The starting design was a 125-residue nanobody modelled against a DUF4404 family protein from Paraperlucidibaca, and it sat on a helical surface of that target.

Target sequence, possibly one domain of the protein: MSIQEMNRKMAEWRASMDAHALEPQQRKVMEESMDAMALQFRSNQPPSAEAFESELHRLEMMWAADHPLLATIITETLRRLSAMGI

Starting nanobody: QVQLVESGGGSVQAGGSLRLSCAASGNTDIIAVMGWFRQGPGKEREGVASIITSGGSTYYTDSVKGRFTISQDNAKNTIYLQMNSLKPEDTAMYFCAGALIIEAGLLNPSNYDYWGRGTQVTVSS

This is the structural model for those sequences.
């Protein structure tokens, strides 16, 4: 995945997060997950678009029971990415 | 390569205002985030404000909210920092920075790839 495509996906993820009122700890958890994704690119191992979306699905499933607002943000991010056709 | 050049620094009395500019040149299309950072005497560099260039979303450190405004002019590849109600604590070298990748820490200097040389802001009481 190109740096431009990665940044478009990260911007949608950020926009979904910013649309919600997160408590400081919830924001920290989400931000740590975003930074883990960005680290793959900085480590010269950029994820494929499929790997990016698979990680988002993994987070959605992981948070569904105990962190429903975070899971909702991931669901919205996935919907935004699908609507962009990427 | 990207070059960043700050301008607009100077000395001002407490309560005054300054406007900083940062002109970007070179391969600026690769810059996803622009930000302002500052380093006071004997302190570590800290984030002040940042802007995501594609959508214009802005972020601020708590101590400047309501006083400082980051903005951009994409036609000129320039960002600005409008600094109002200045306090002696705002005295620092101010740096413009650019990041290639959108990361969660938009005010974390470790996430920025290109740096200007800085412009001094001095606020007297």
């Amino acid at each position: 995945m190109s740096i431009q495509e990665m940044n478009r996906k990260m911007a949608e993820w950020r926009a979904s997060m910013d649309a919600h009122a997160l408590e400081p700890q919830q924001r920290k958890v989400m931000e740590e997950s975003m930074d883990a994704m960005a680290l793959q690119f900085r480590s010269n191992q950029p994820p494929s678009a499929e790997a990016f979306e698979s990680e988002l699905h993994r987070l959605e499933m992981m948070w569904a029971a105990d962190h429903p607002l975070l899971a909702t943000i991931i669901t919205e991010t996935l919907r935004r990415l699908s609507a962009m056709g990427i | 390569q990207v070059q960043l050049v700050e301008s607009g620094g100077g000395s001002v009395q407490a309560g005054g205002s300054l406007r900083l500019s940062c002109a970007a040149s070179g391969n600026t299309d690769i810059i996803a985030v622009m930000g302002w950072f500052r380093q006071g005497p004997g302190k570590e560099r800290e984030g002040v404000a940042s802007i995501i260039t594609s959508g214009g979303s802005t972020y601020y450190t708590d101590s400047v909210k309501g006083r400082f405004t980051i903005s951009q002019d994409n036609a000129k590849n320039t960002i600005y920092l409008q600094m109002n109600s200045l306090k002696p604590e705002d005295t620092a070298m101010y740096f413009c920075a650019g990041a290639l990748i959108i990361e969660a820490g938009l005010l974390n200097p470790s996430n920025y790839d290109y740096w200007g040389r800085g412009t001094q802001v001095t606020v007297s009481s």

Residues are numbered sequentially along each chain, not by an antibody scheme. Most contacts came from the nanobody's CDR3. Its backbone made hydrogen bonds to the target's N7 (from L100 and I102) and to R14 and D35 (from A104). I101 lay against the target's F41 and R42, I102 against N7, M10 and A11, and L106 against R14. E103 and D113 formed salt bridges with the target's R42. From the other loops, A32 rested on the target's N7, and Y59 reached R14 and D18.

Every structure and effect described here was predicted, with no input from binding measurements. Each step was compared with the reference, the best design up to that point, which at first was the starting design.

## Step 1: Y59F/G105D

With Y59F/G105D, the design probably ranked lower, and the reference stayed. In CDR2, phenylalanine kept the contact with the target's R14 but, lacking a hydroxyl, lost the hydrogen bond to D18. In CDR3, D105 only grazed R14 and brought a negative charge near the target's acidic D35. Either edit could have outweighed a new backbone hydrogen bond from the binder's E103 to R14.

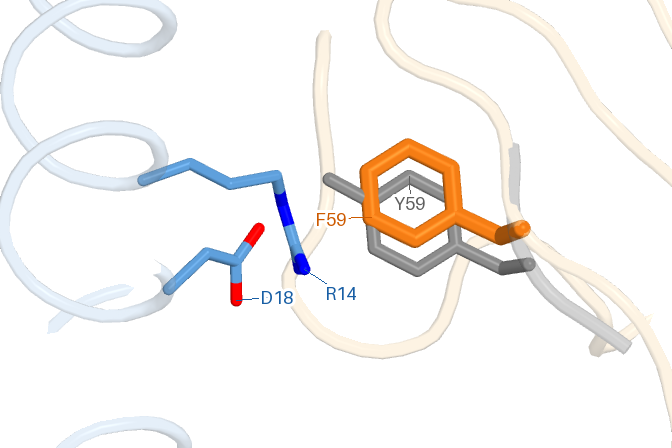
Y59F beside the target's R14 and D18, with the old side chain in gray, the new one in orange and target residues in blue. The close-ups each come from a single predicted structure, whose polar contacts are dashed; the text follows the consensus of the predictions, so the two can differ.

## Step 2: L100F/I102P

Predicted affinity fell sharply with L100F/I102P, and the nanobody could no longer be placed reliably. Both original residues had made backbone hydrogen bonds to the target's N7. Proline has no amide hydrogen and restricts the backbone, so it may have disturbed that arrangement, though the bulkier F100 could also have contributed.

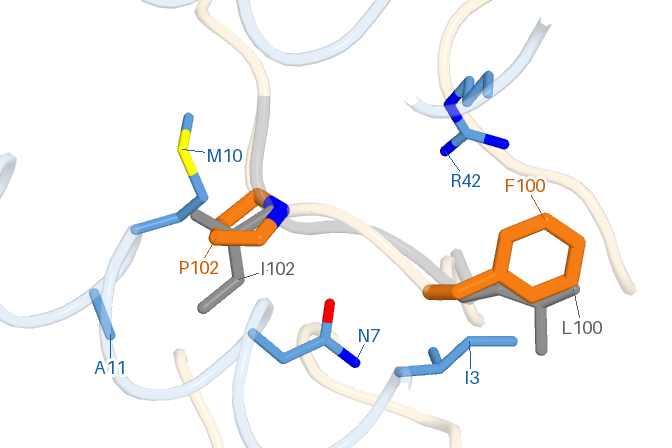
L100F/I102P with the target's I3, N7, M10, A11 and R42.

## Step 3: I101L/I102Y

The pair I101L/I102Y ranked far lower and left the binding position uncertain. I101 had leaned on the target's F41 and R42, and I102 on N7, M10 and A11. Tyrosine is much larger than isoleucine and might not have fitted there, but this step alone could not separate the edits.

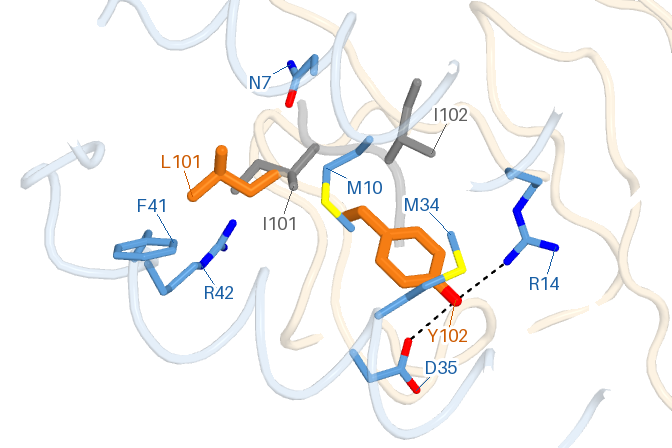
I101L/I102Y among the target's N7, M10, R14, M34, D35, F41 and R42.

## Step 4: L106W/D113G

L106W/D113G was expected to reduce affinity greatly, and no dependable complex emerged. Tryptophan put a broad ring where leucine had rested against the target's R14, while glycine removed the carboxylate that had paired with R42. Crowding, the missing salt bridge or both may have been responsible.

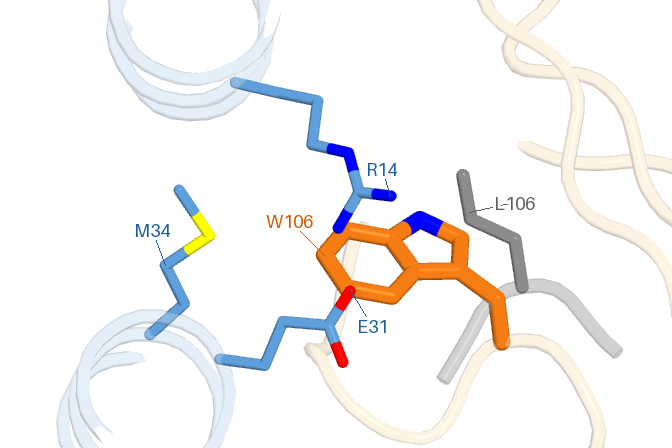
L106W near the target's R14, E31 and M34.

## Step 5: I101L

On its own, I101L ranked higher and became the new reference. Leucine kept the contacts with the target's F41 and R42 and also reached A38. It is the same size as isoleucine but branches farther from the backbone, which seemed to suit this largely nonpolar patch. The result also pointed to I102Y as the damaging edit in step 3.

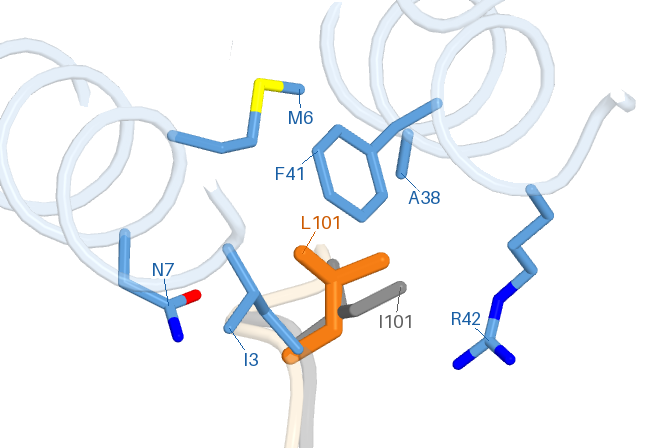
I101L with the target's I3, M6, N7, A38, F41 and R42.

## Step 6: G55D/S110A

G55D/S110A left predicted affinity about the same, and neither edit was kept. In CDR2, G55 had made no lasting contact, and aspartate merely brushed the target's A11. Position 110 in CDR3 had no consistent contact as serine or alanine. Both were apparently too peripheral for these edits to matter.

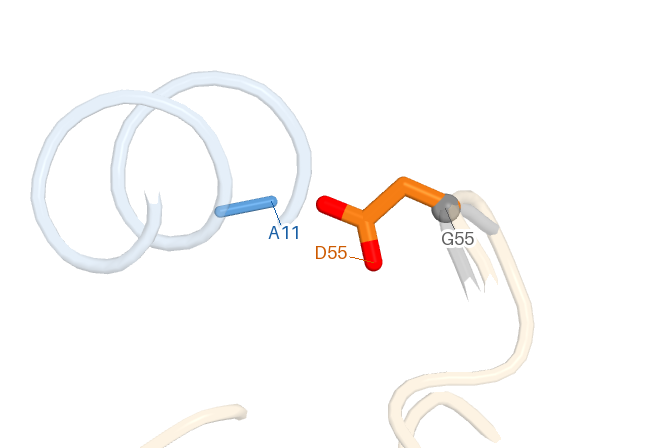
G55D and the target's A11.

## Step 7: E103Y

The design carrying E103Y ranked lower. Glutamate had touched the target's A38 and formed a salt bridge with R42, despite lying near the like-charged D35. Tyrosine spread over D35, A38 and L39 and made a hydrogen bond to R42, while the binder's L100 gained contact with I3. In this setting, the broader contact apparently did not repay the loss of the charge pair.

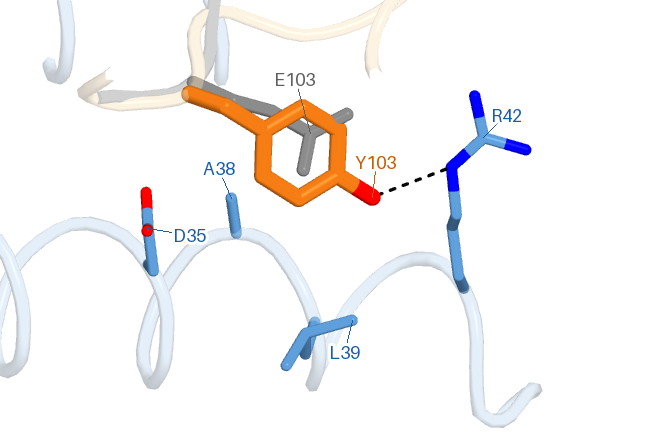
E103Y alongside the target's D35, A38, L39 and R42.

## Step 8: E103G

Predicted affinity also fell with E103G. Glycine only skimmed the target's R14, D35 and A38. It removed the repulsion from D35, but also the salt bridge to R42 and most of the contact with A38, suggesting that glutamate had contributed more than it cost.

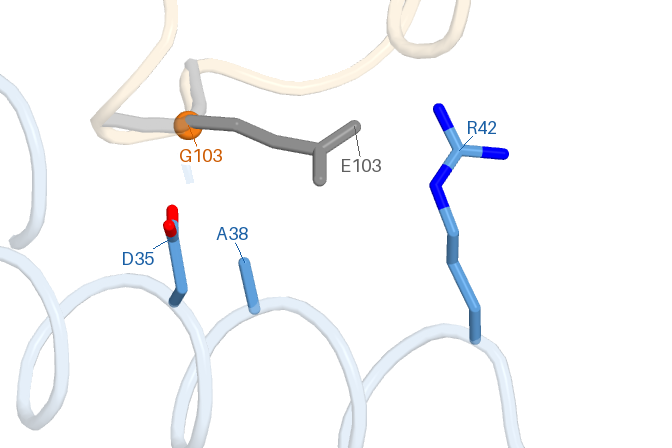
E103G with the target's D35, A38 and R42.

## Step 9: L100F/A104V

L100F/A104V ranked far lower, with no trustworthy placement on the target. A104 had sat against the target's E31, its backbone hydrogen-bonded to R14 and D35, and a branched valine may have crowded that close approach. L100F had now appeared in two steep drops, but never alone, so its share remained unknown.

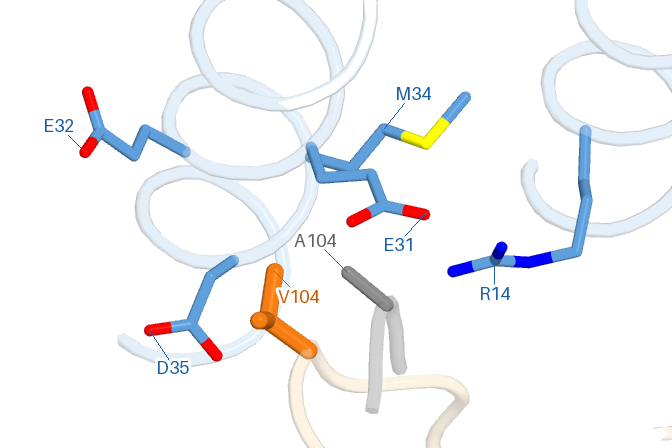
A104V among the target's R14, E31, E32, M34 and D35.

## Step 10: S54D

A large fall in predicted affinity followed S54D. This CDR2 serine had only grazed the target's A11, and aspartate made no persistent contact. So small a change in contacts did not explain the size of the drop.

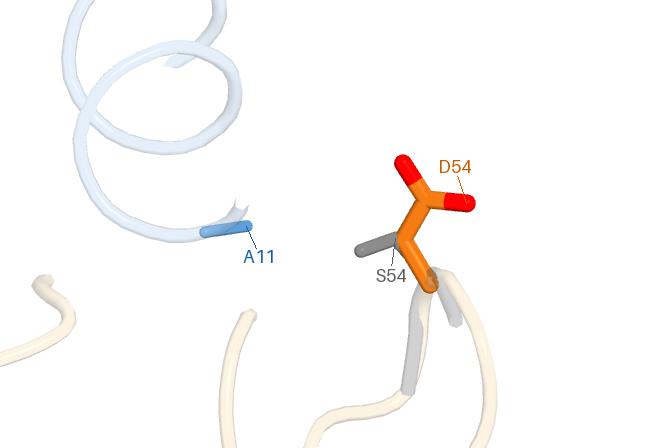
S54D and the target's A11.

## Step 11: I102V/G105Y

I102V/G105Y was expected to reduce affinity substantially. The shorter valine kept its backbone hydrogen bond to the target's N7 and its contacts with N7 and M10, but no longer reached A11. Y105 lay against the target's E31 and D35, while the binder's A104 traded its backbone hydrogen bond to D35 for simple contact. The poorer fill at 102 or the disturbed backbone beside a neutral ring could have caused the loss.

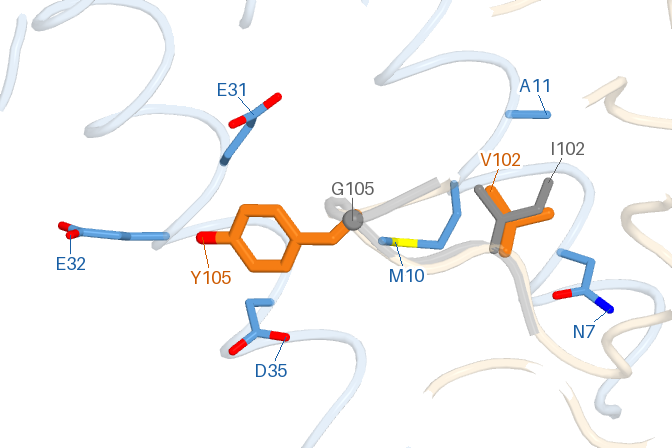
I102V/G105Y with the target's N7, M10, A11, E31, E32 and D35.

## Step 12: A32S/I52L

After A32S/I52L, the design ranked far lower and its position on the target was unresolved. A32 in CDR1 had rested on the target's N7, while I52 in CDR2 had made only glancing contact with R14. Both edits were chemically modest, and these contacts offered little explanation. One possibility is that the original residues helped support the loops.

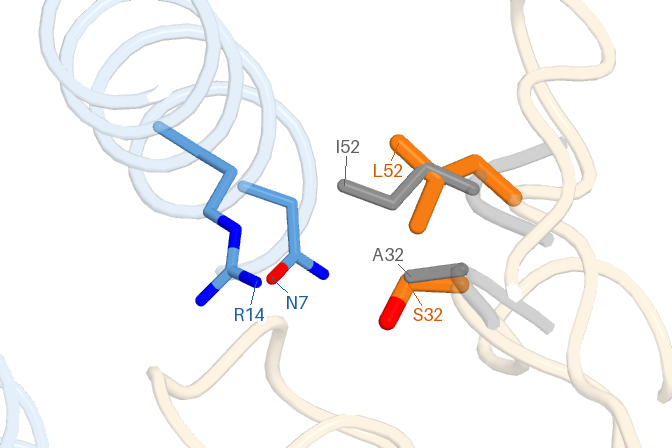
A32S/I52L near the target's N7 and R14.

## Step 13: Y59A

Y59A lowered predicted affinity. Tyrosine had lain against the target's R14 and D18 and made a hydrogen bond to D18, whereas alanine was too short to hold either. Together with the more doubtful step 1, this suggested that a ring with a polar tip suited these charged residues.

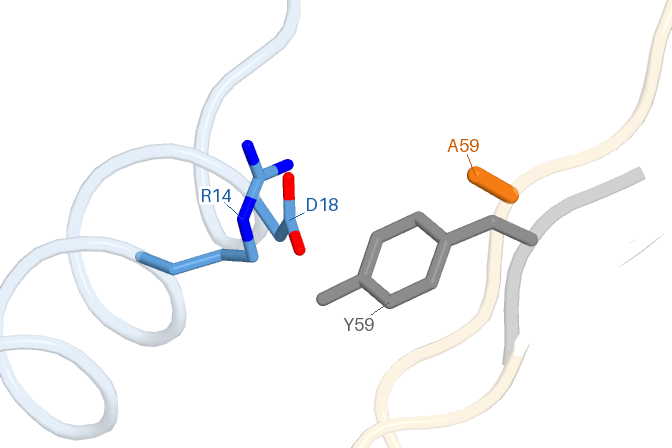
Y59A with the target's R14 and D18.

## Step 14: L101T

The L101T variant ranked far lower and had no reliable binding position. Leucine had covered the target's A38, F41 and R42. Threonine is shorter and polar, so it probably could not fill that patch as leucine, or even isoleucine, had done.

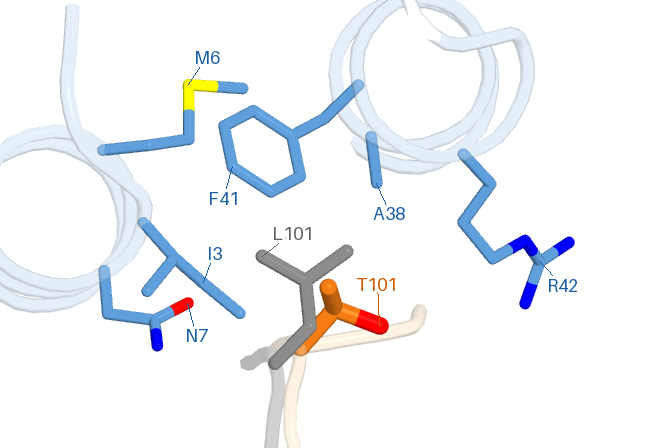
L101T with the target's I3, M6, N7, A38, F41 and R42.

## Step 15: A32K

Predicted affinity dropped steeply with A32K, and the modelled complex became uncertain. Alanine had fitted against the target's N7, the residue that also held the CDR3 backbone. A long, charged lysine may have been hard to accommodate there. As in step 12, replacing this small nonpolar residue went with a large loss.

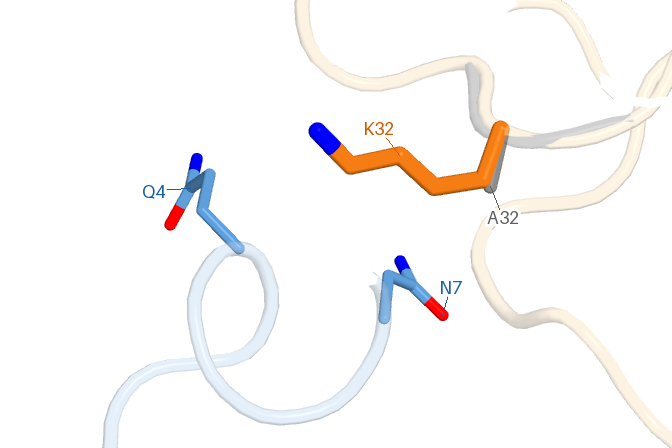
A32K laid onto the reference's pose, near the target's Q4 and N7.

## Step 16: I52P/I102D

I52P/I102D ranked far lower, again without a credible placement. Aspartate put a charge where isoleucine had met the target's N7 and the nonpolar M10 and A11. Proline at 52, previously just within reach of R14, may have distorted CDR2. Every replacement of I102 had accompanied a large drop, though always with a second edit.

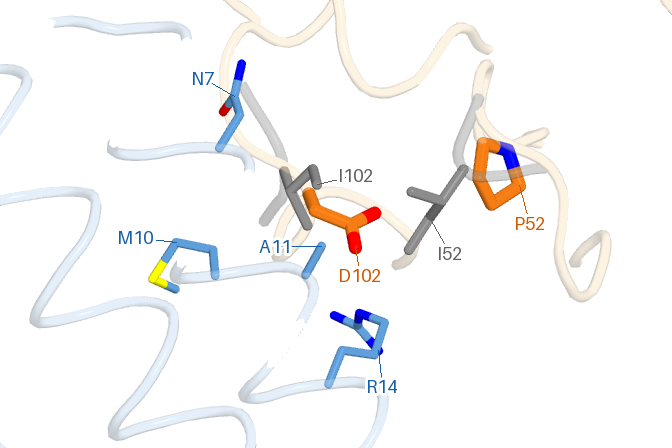
I52P/I102D with the target's N7, M10, A11 and R14.

## Step 17: E103Y/G105R

E103Y/G105R was expected to enhance affinity, and it became the reference. As in step 7, Y103 exchanged the salt bridge to the target's R42 for a hydrogen bond and covered D35, A38 and L39. Where G105 had only brushed R14 and D35, arginine stretched along E31 and E32 and formed a salt bridge with D35. The binder's Y59 gained a hydrogen bond to R14 but lost contact with D18, and A32 came away from N7.

Since E103Y alone had ranked lower, adding G105R made the difference, plausibly by giving the target's acidic patch a positive partner. G105R was never tried alone, so whether it needed the tyrosine remained open.

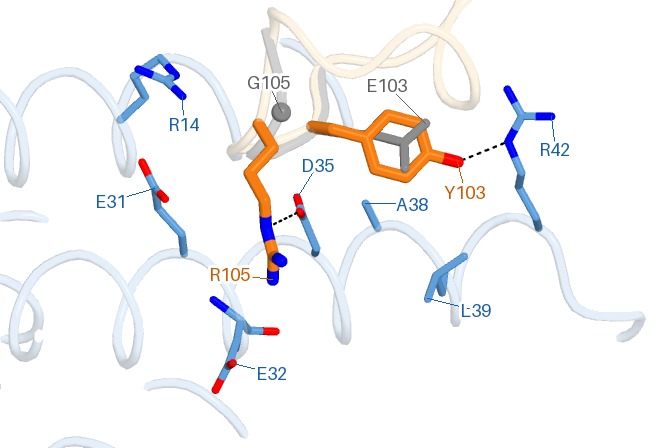
E103Y/G105R among the target's R14, E31, E32, D35, A38, L39 and R42.

## What this target wants

The best design overall carried I101L/E103Y/G105R and ranked far higher than the start, with a moderately confident predicted interface.

Final nanobody: QVQLVESGGGSVQAGGSLRLSCAASGNTDIIAVMGWFRQGPGKEREGVASIITSGGSTYYTDSVKGRFTISQDNAKNTIYLQMNSLKPEDTAMYFCAGALLIYARLLNPSNYDYWGRGTQVTVSS

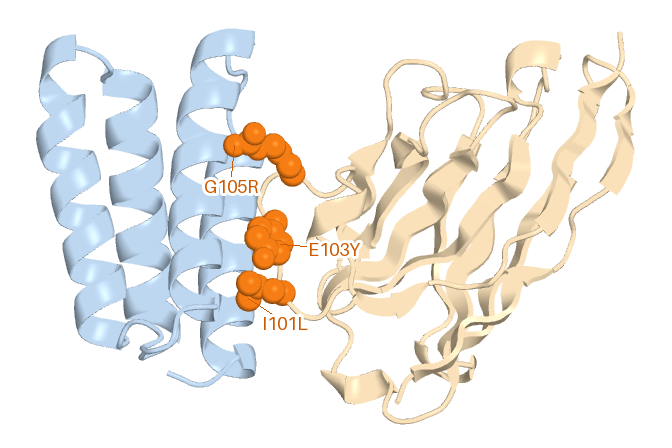
The whole final complex, with the target in pale blue, the binder in pale orange and side chains that differ from the start as orange spheres.

The predictions favor an interface carried by CDR3, with backbone hydrogen bonds from L100 and I102 to the target's N7, and from A104 to R14 and D35. They favor leucine at binder position 101 for the target's A38, F41 and R42, and isoleucine at 102 against N7 and M10. At 105 they favor arginine facing the target's acidic E31, E32 and D35, together with a tyrosine at 103 that spans D35, A38 and L39 and reaches R42. Around this core, they support keeping the binder's Y59 and L106 against the target's R14, and D113 paired with R42, although the latter two were only edited together.

The predictions argue against threonine at binder position 101, lysine at 32, aspartate at 54, alanine at 59, and giving up E103 with nothing to compensate. With less certainty, because the evidence came from paired edits, they also discourage replacing I102 or I52, enlarging L100 or A104, and putting aspartate or tyrosine at 105.